The surface this nanobody came to cover is pieced together from several parts of its target: the N-terminal stretch, two strands, a helix and the loop before it, and a segment near the C-terminus. The target is a GIY-YIG nuclease family protein from Pseudomonadota.

Here is the target: MTDWQQPWFVYLLECTSGRIYTGVTPVVDRRITQHVKGRGALFTKINRPTRLLAAKPFASQHEAMKIEKQVKKAGAVEKRTLAAIWASQHPLSPDAQALFNS

And here is the starting nanobody: QLQLVESGGGLVQPGGSLRLSCEASGSISGIKYTAWYRQAPGKQRELVAWISSSGSTLYADSVKGRFTISRDNAKNTVYLQMNSLRPEDTAIYYCAALQFIGLRDFQHWGKGTPVTVSS

Modelled complex:
């Protein structure tokens, strides 16, 4: 169990006032649950998350963190364009969006 | 108990094709990801291909364009179609799955199926 190297996601959350949070996680549903319950990052404690825009897998945590850093530098319009491309390539689970309504 | 059983490995010539199967049985609810890993002699186990419960996929650079992962939900089976096989693809191929039960996650591994690509 401890030696499994699993893929990591870079994900984009839409938050209140239209702001976008960028994060990384090996398990999207669990991480979204943390954000919705106020146990996520400081950004999402202040800016309540409202939906998942996209989640793209990468082969390692290191690769995902590198991409996360690049995405965080992008402006809001660019982030939304990227999210649309990622979501078309990596369909989101209906269950992941349902987490925001509980 | 979730069980993963691989099949379809064997000996093939370079340029050939094989299709591996990973059938999940037992307590199969909560599977979020299924993946193929491989381990060649003297090397570390490496990710080959990965598929999520929603159908998102990821491939190692060394296999992109040659290997395809797919899922048949009716049969609880994940496939790895391996085309244009090369000697460097020789390895034991393992199926692995990440399963959620409540708030806990569990990794499961099959026993592996050997693939040899040789003249």
């Amino acid at each position: 169990m401890t030696d499994w190297q699993q893929p990591w996601f870079v994900y984009l959350l839409e938050c209140t006032s239209g702001r976008i949070y960028t994060g990384v996680t090996p398990v999207v549903d669990r991480r979204i649950t943390q954000h919705v319950k106020g146990r996520g990052a400081l950004f999402t404690k202040i800016n309540r998350p409202t939906r998942l825009l996209a989640a793209k897998p990468f082969a390692s945590q290191h690769e995902a963190m590198k991409i996360e850093k690049q995405v965080k530098k992008a402006g809001a319009v660019e982030k939304r364009t990227l999210a649309a491309i990622w979501a078309s390539q990596h369909p989101l689970s209906p269950d992941a969006q349902a987490l925001f309504n509980s | 108990q979730l069980q993963l059983v691989e099949s379809g490995g064997g000996l093939v010539q370079p340029g050939g094709s094989l299709r591996l199967s990973c059938e999940a049985s037992g307590s199969i609810s909560g599977i979020k990801y299924t993946a193929w890993y491989r381990q060649a002699p003297g090397k570390q186990r490496e990710l080959v291909a990965w598929i999520s419960s929603s159908g998102s996929t990821l491939y190692a650079d060394s296999v992109k364009g040659r290997f395809t992962i797919s899922r048949d939900n009716a049969k609880n089976t994940v496939y790895l179609q391996m085309n244009s096989l090369r000697p460097e693809d020789t390895a034991i191929y393992y199926c692995a799955a990440l399963q959620f039960i409540g708030l806990r996650d569990f990794q499961h591994w099959g026993k592996g199926t050997p693939v040899t690509v040789s003249s």

Every structure and every shift in binding came from computation, with nothing measured at the bench. I number residues sequentially along each chain, without an antibody numbering scheme. Each mutant was built on, and compared with, the best design so far, which I call the parent sequence.

We began in the binder's CDR3 with Leu98 to Val, and this mutant's predicted grip on the target was looser than before. Valine is shorter and branches closer to the backbone, but neither design could be placed reliably on the target, so no contacts explained the difference.

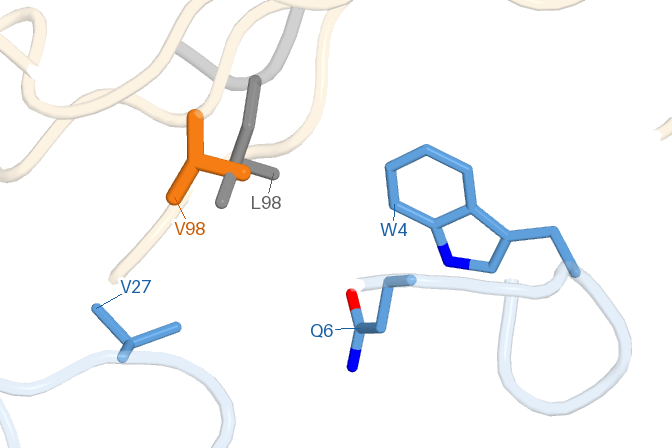
Leu98 to Val, with the old side chain in gray, the new one in orange, and target Trp4, Gln6 and Val27 in blue. Here and below, any dashes link polar atoms that lie close in one sampled model; the text follows the consensus of the predictions, so the two can differ.

With Ser54 to Pro, in CDR2, predicted binding improved. The nanobody now took up a definite position, with the proline against target Pro91, Leu92 and Ser93. Proline offers a compact nonpolar ring and restricts its own backbone, and either property might suit that stretch of target loop. This became the parent sequence.

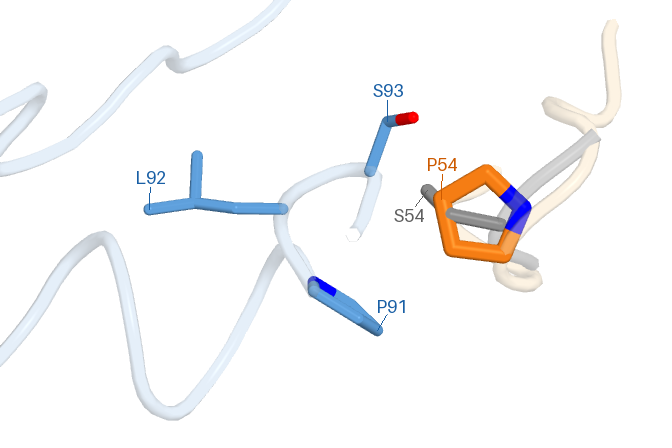
Ser54 to Pro, beside target Pro91, Leu92 and Ser93.

As for Gln107 to Trp, in CDR3, the mutant was predicted to bind far more loosely. The glutamine had made no consistent contact, and with tryptophan the whole placement became uncertain. No lost side-chain interaction accounted for that, and the parent sequence stayed.

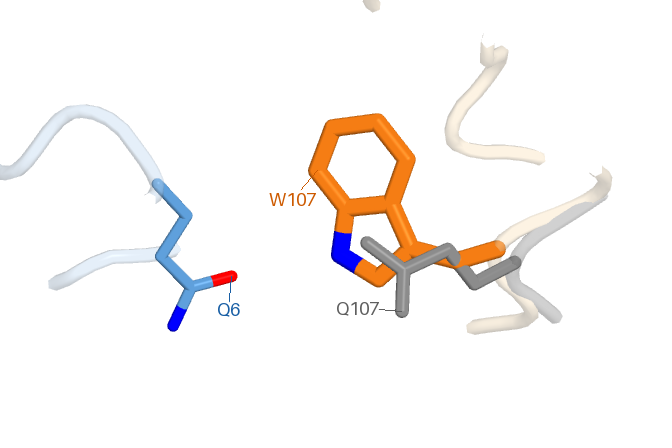
Gln107 to Trp, overlaid on the parent's pose, near target Gln6.

Lys32 to Arg and Leu98 to Phe together left the binder's modelled hold looser. In CDR1, Lys32 had formed salt bridges with target Asp29 and Asp95, while Leu98 had rested on target Val27. Arginine keeps the charge and phenylalanine stays nonpolar, yet the mutant found no dependable position. Shape may have mattered, though I can't say at which site.

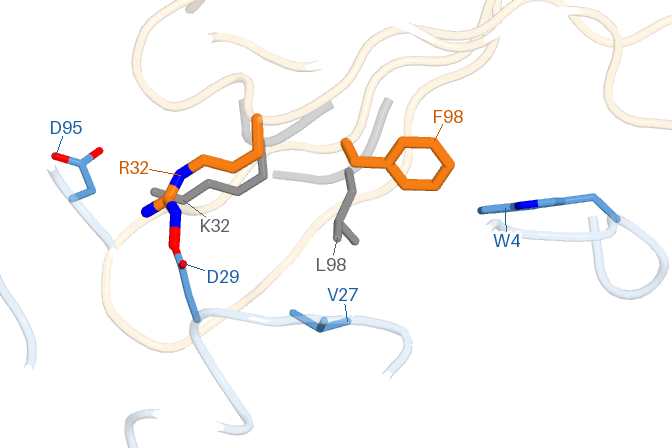
Lys32 to Arg and Leu98 to Phe, with target Trp4, Val27, Asp29 and Asp95.

Next came Pro54 to Asp with Phe100 to Tyr, and the computed grip was weaker than the parent's. The proline had lain along target Pro91 to Ser93, and Phe100, in CDR3, against target Val27, Asp29 and Arg30. Both mutations added polarity where rings had packed, but the mutant's placement was unclear, and this pair alone couldn't separate their effects.

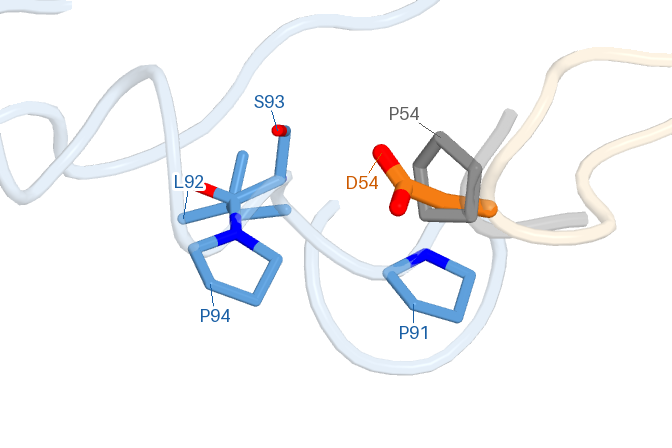
Pro54 to Asp, beside target Pro91, Leu92, Ser93 and Pro94.

With Pro54 to Gly alone, predicted binding weakened. Glycine has no side chain to lay against target Pro91, Leu92 and Ser93, and it frees the backbone. The complex lost its clear arrangement, which suggested that proline had supplied packing, stiffness or both.

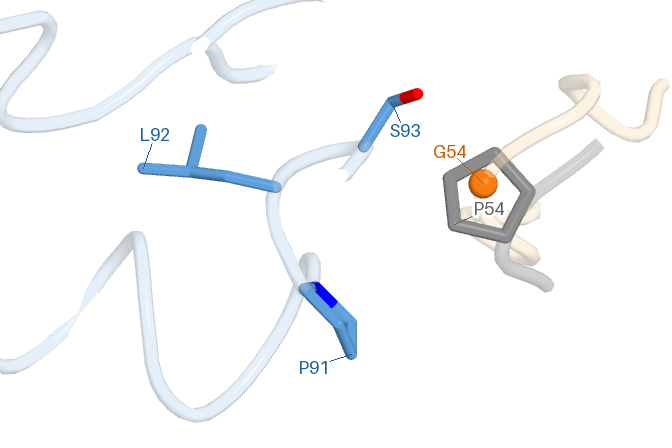
Pro54 to Gly, beside target Pro91, Leu92 and Ser93.

Taking Phe100 to Tyr by itself, the mutant was expected to bind about as well as the parent sequence. The tyrosine kept the contact with target Val27 and gave up those with Asp29 and Arg30. It wasn't adopted here, but its mild effect pointed to Asp54 as the likelier problem in the earlier pair.

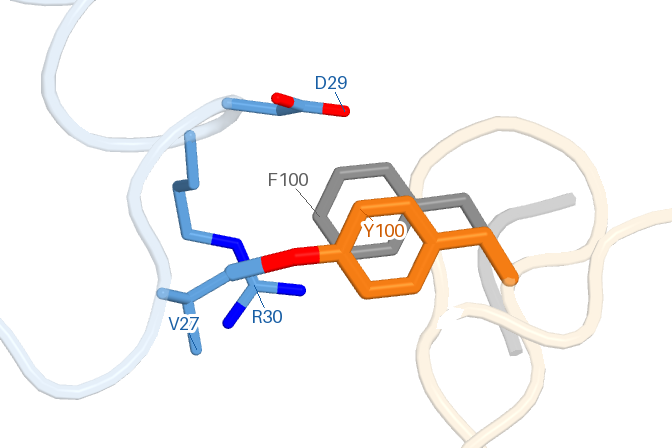
Phe100 to Tyr, with target Val27, Asp29 and Arg30.

Trp50 to Val and Asp105 to Gly left the predicted hold far looser. In CDR2, Trp50 had covered target Pro7, Phe9 and Pro57, and in CDR3, Asp105 had formed a salt bridge with target Arg30. The mutant, which had no trustworthy placement, lacked both the broad ring and the negative charge. Either loss could have been responsible.

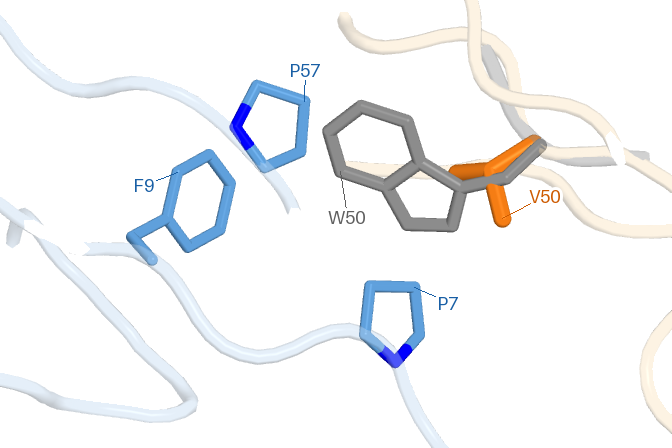
Trp50 to Val, overlaid on the parent's pose, with target Pro7, Phe9 and Pro57.

The mutant carrying Thr34 to Met, in CDR1, and Thr57 to Ile, in CDR2, had a tighter computed grip. Neither residue at position 34 made steady contact. The binder's Thr57 had grazed target Pro57 and His90, and isoleucine grazed only His90. Elsewhere, the binder's Gly102 backbone gained a hydrogen bond to target Arg30, while its Tyr37 stopped packing against target Gln5. The benefit may have been indirect, since the local contacts didn't explain it. Both mutations entered the parent sequence.

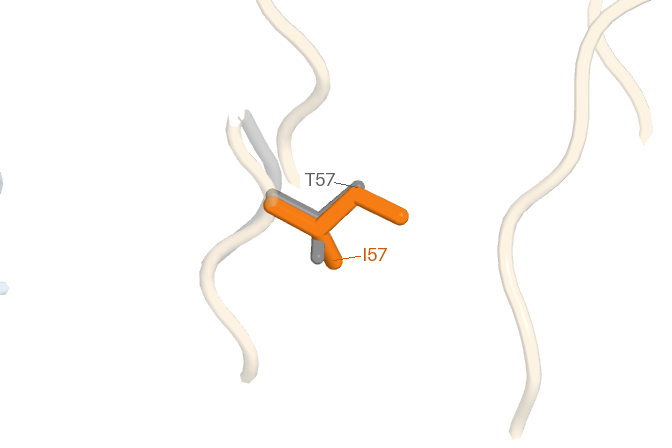
Thr57 to Ile, with no target residue near enough to be drawn.

With Leu58 to Tyr and Leu103 to Trp, modelled binding weakened sharply. In CDR2, Leu58 had nestled against target Pro7, Pro57, Phe58 and Ala59, and in CDR3, the backbone of Leu103 had hydrogen-bonded to target Arg30. The mutant could not be positioned with confidence. Perhaps one of the larger rings crowded the interface, but the pair didn't reveal which.

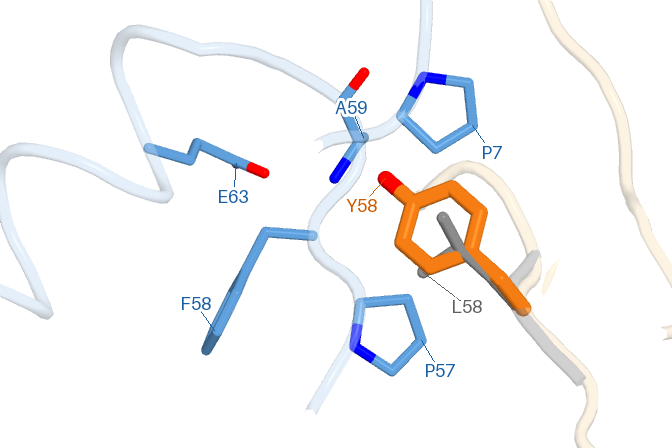
Leu58 to Tyr, overlaid on the parent's pose, with target Pro7, Pro57, Phe58 and Ala59.

Turning to Phe100 to Tyr combined with Gln107 to Trp, this mutant was predicted to bind more tightly. The binder's Gln107 had by now been resting on target Trp4. Tryptophan kept that contact and added both packing and a hydrogen bond with target Gln6. Tyr100 only brushed target Arg30, where phenylalanine had met Val27, Asp29 and Arg30.

Elsewhere, the binder's Tyr33 gained packing on target Phe9 and a hydrogen bond to the backbone of Val28, and its Arg45 paired backbone to backbone with target Asp3, although its Gly102 bond was lost. Neither mutation had helped alone on the earlier parent, so I infer that the gain depended on their pairing, on the intervening mutations, or on both. The two were carried forward.

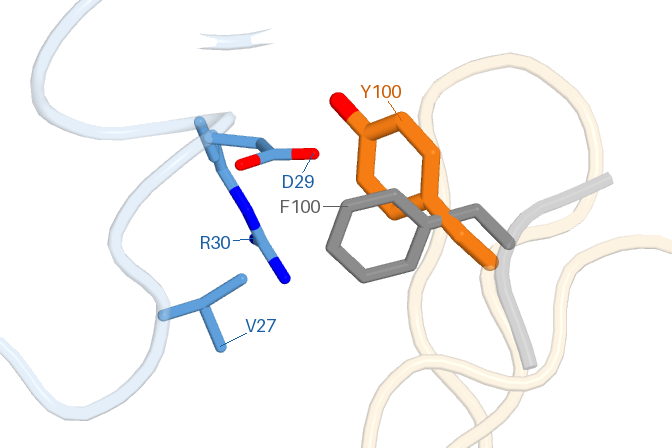
Phe100 to Tyr, near target Val27, Asp29 and Arg30.

Ser56 to Arg, in CDR2, left the computed hold much looser. The small serine had sat against target His90 and hydrogen-bonded to it. With arginine, no reliable complex emerged. A long, charged side chain probably couldn't reproduce so close a fit.

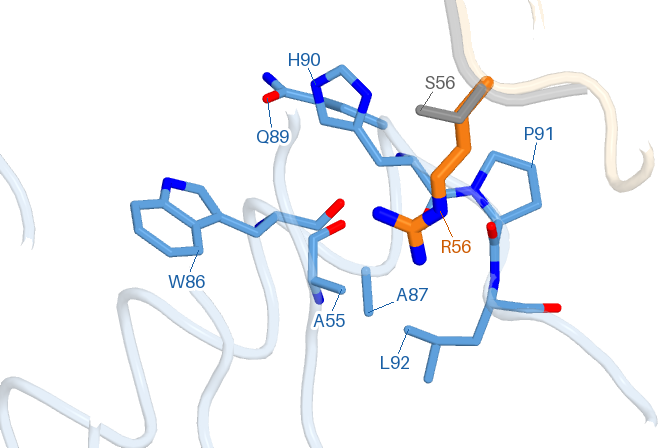
Ser56 to Arg, overlaid on the parent's pose, among target residues including Gln89, His90 and Pro91.

The Pro54 to Asn mutant's predicted grip was far looser than before. Asparagine hydrogen-bonded to the backbone of target Pro91 and still touched Ser93, but packing on Pro91 and Leu92 disappeared, as did the bond from the binder's Tyr33 to target Val28. Apparently a new hydrogen bond was no substitute for the ring, in keeping with serine and glycine also trailing proline.

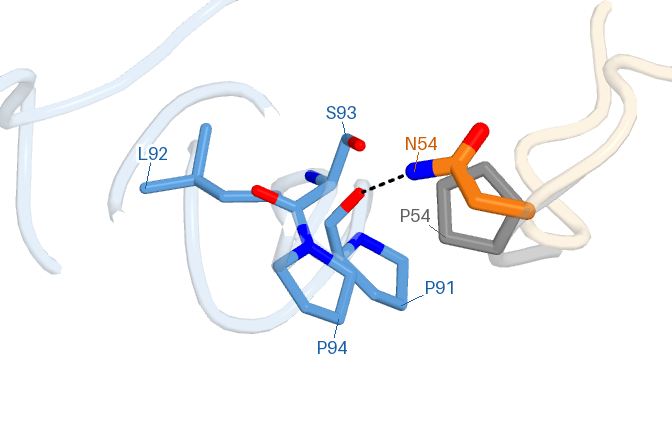
Pro54 to Asn, beside target Pro91, Leu92, Ser93 and Pro94.

With Leu98 to Met, predicted binding improved greatly. Methionine lay against target Val27, just as leucine had, but the binder gained packing nearby, with Lys32 on target Asp29 and Tyr100 on target Arg30. My reading is that a flexible, unbranched side chain let its neighbours settle, something branched valine and rigid phenylalanine may not have allowed. This became the parent sequence.

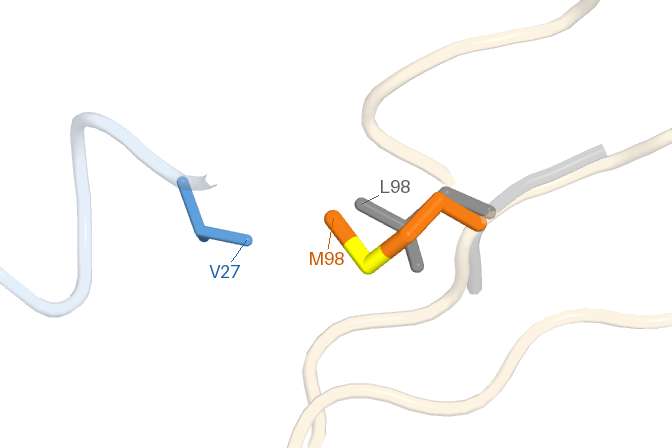
Leu98 to Met, beside target Val27.

In the case of Leu58 to Phe, the mutant was modelled as binding much more loosely. The ring kept contact with target Pro57 and Phe58 but exchanged Pro7 for Ala59. New contacts appeared at the binder's Leu47, Pro54 and Trp107, while its Lys32 lost packing on target Asp29 and its Tyr33 let go of target Val27 and Val28. An aromatic ring here seemed to shift the wider interface, which would also fit the earlier mutant containing Tyr58.

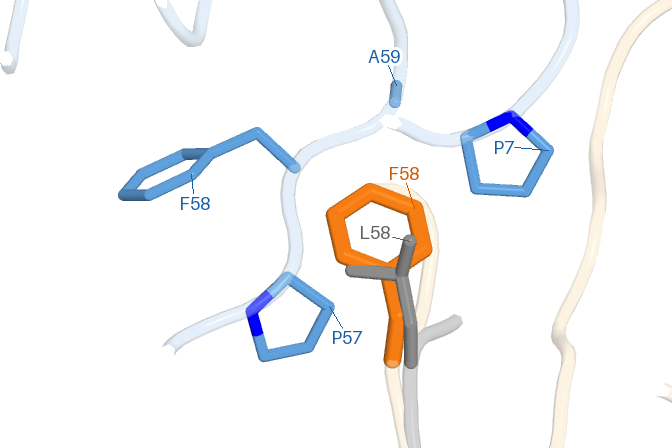
Leu58 to Phe, with target Pro7, Pro57, Phe58 and Ala59.

Trp50 to Phe and Ser52 to Met, both in CDR2, left the expected hold far looser. Phenylalanine still covered target Pro7, Phe9 and Pro57, and methionine reached Phe9, whereas serine had only skimmed Pro91. Despite some other gains, the binder's Lys32 lost its salt bridge to target Asp95 and its packing on Asp29, and its Pro54 came off target Pro94. Those losses may have outweighed the gains, though I can't assign them to either mutation.

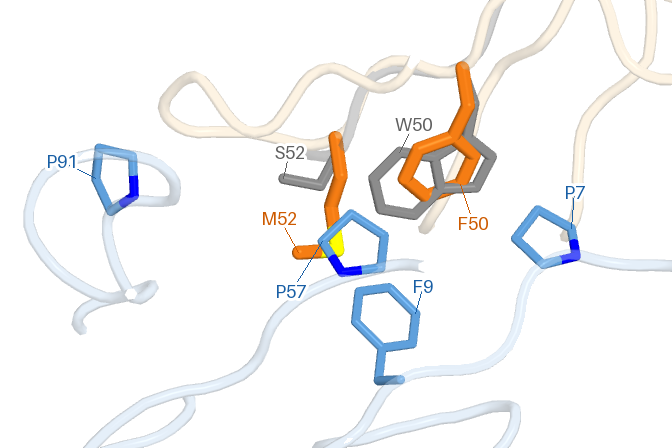
Trp50 to Phe and Ser52 to Met, with target Pro7, Phe9, Pro57 and Pro91.

For Tyr33 to Arg with Gly55 to Asn, the computed grip was much weaker. In CDR1, Tyr33 had both packed against target Phe9 and Val27 and hydrogen-bonded to the Val28 backbone, while Gly55, in CDR2, had just reached target Pro91. The mutant's position was unresolved. Putting a charge against those nonpolar residues was a plausible cost, but so was replacing a flexible glycine.

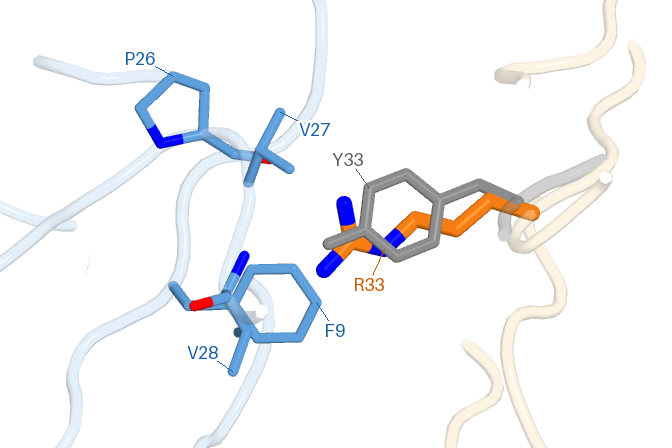
Tyr33 to Arg, overlaid on the parent's pose, with target Phe9, Pro26, Val27 and Val28.

With Leu103 to Phe, predicted binding held about steady. Leucine had lightly touched Arg30, Thr33 and Lys37 on the target's helix, and phenylalanine settled against Thr33. That firmer contact brought no clear benefit, so the parent sequence stayed.

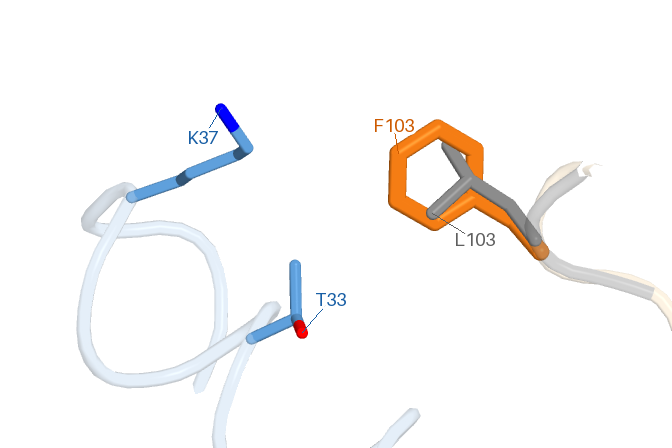
Leu103 to Phe, beside target Thr33 and Lys37.

As for Leu103 to Asp, the mutant was predicted to bind much like the parent sequence. Aspartate replaced leucine's light contacts with a salt bridge to target Lys37. Such a bridge often does little more than repay the cost of taking its charges out of water, which may have happened here. Leucine was kept.

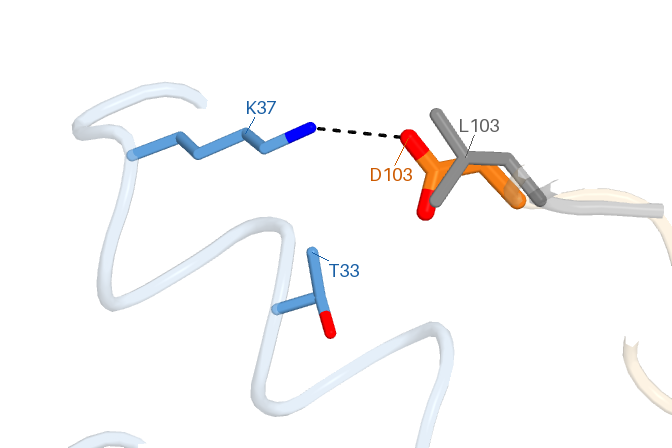
Leu103 to Asp, beside target Thr33 and Lys37.

The best design overall was therefore the one carrying Thr34 to Met, Ser54 to Pro, Thr57 to Ile, Leu98 to Met, Phe100 to Tyr and Gln107 to Trp. It was predicted to bind far better than the starting nanobody, through a confidently modelled interface.

Here is its sequence: QLQLVESGGGLVQPGGSLRLSCEASGSISGIKYMAWYRQAPGKQRELVAWISSPGSILYADSVKGRFTISRDNAKNTVYLQMNSLRPEDTAIYYCAAMQYIGLRDFWHWGKGTPVTVSS

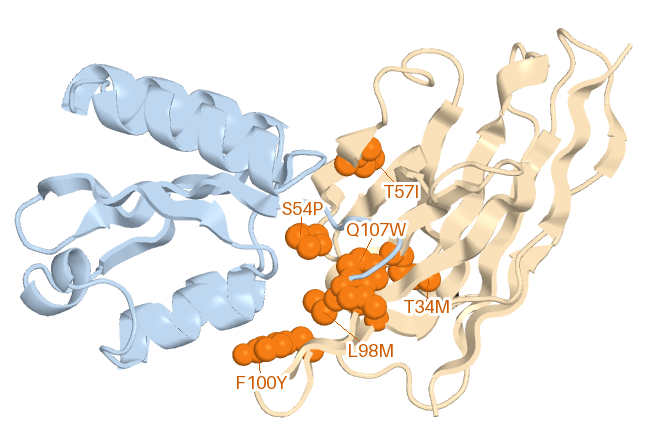
The whole final complex, with the target in pale blue, the binder in pale orange, and side chains that differ from the start as orange spheres.

So what did this target want from a binder? The clearest predicted preferences were for proline at binder position 54, against the target loop around Pro91, and methionine at 98, against target Val27. Over the target's nonpolar patch of Pro7, Phe9, Pro57 and Phe58, the favored design used aromatic Tyr33 and Trp50 and aliphatic Leu58, with a small, hydrogen-bonding Ser56 at target His90. It matched charges too, setting Lys32 against target Asp29 and Asp95, and Asp105 against target Arg30, where Tyr100 also packed. Its Trp107 joined framework residues Tyr37, Arg45 and Trp109 around target Trp4. Binder positions 32, 33, 50 and 105 were only changed in pairs, so their individual needs remained less certain, as did the separate roles of Met34 and Ile57.

The predictions argued against an aromatic ring at binder position 58, arginine at 56, valine at 98 and giving up the proline at 54, while position 103 tolerated both phenylalanine and aspartate. They favored mutations that preserved the surrounding contacts, and they favored Trp107 only in company with other changes, so I would judge any new contact by what it does to the rest of the interface.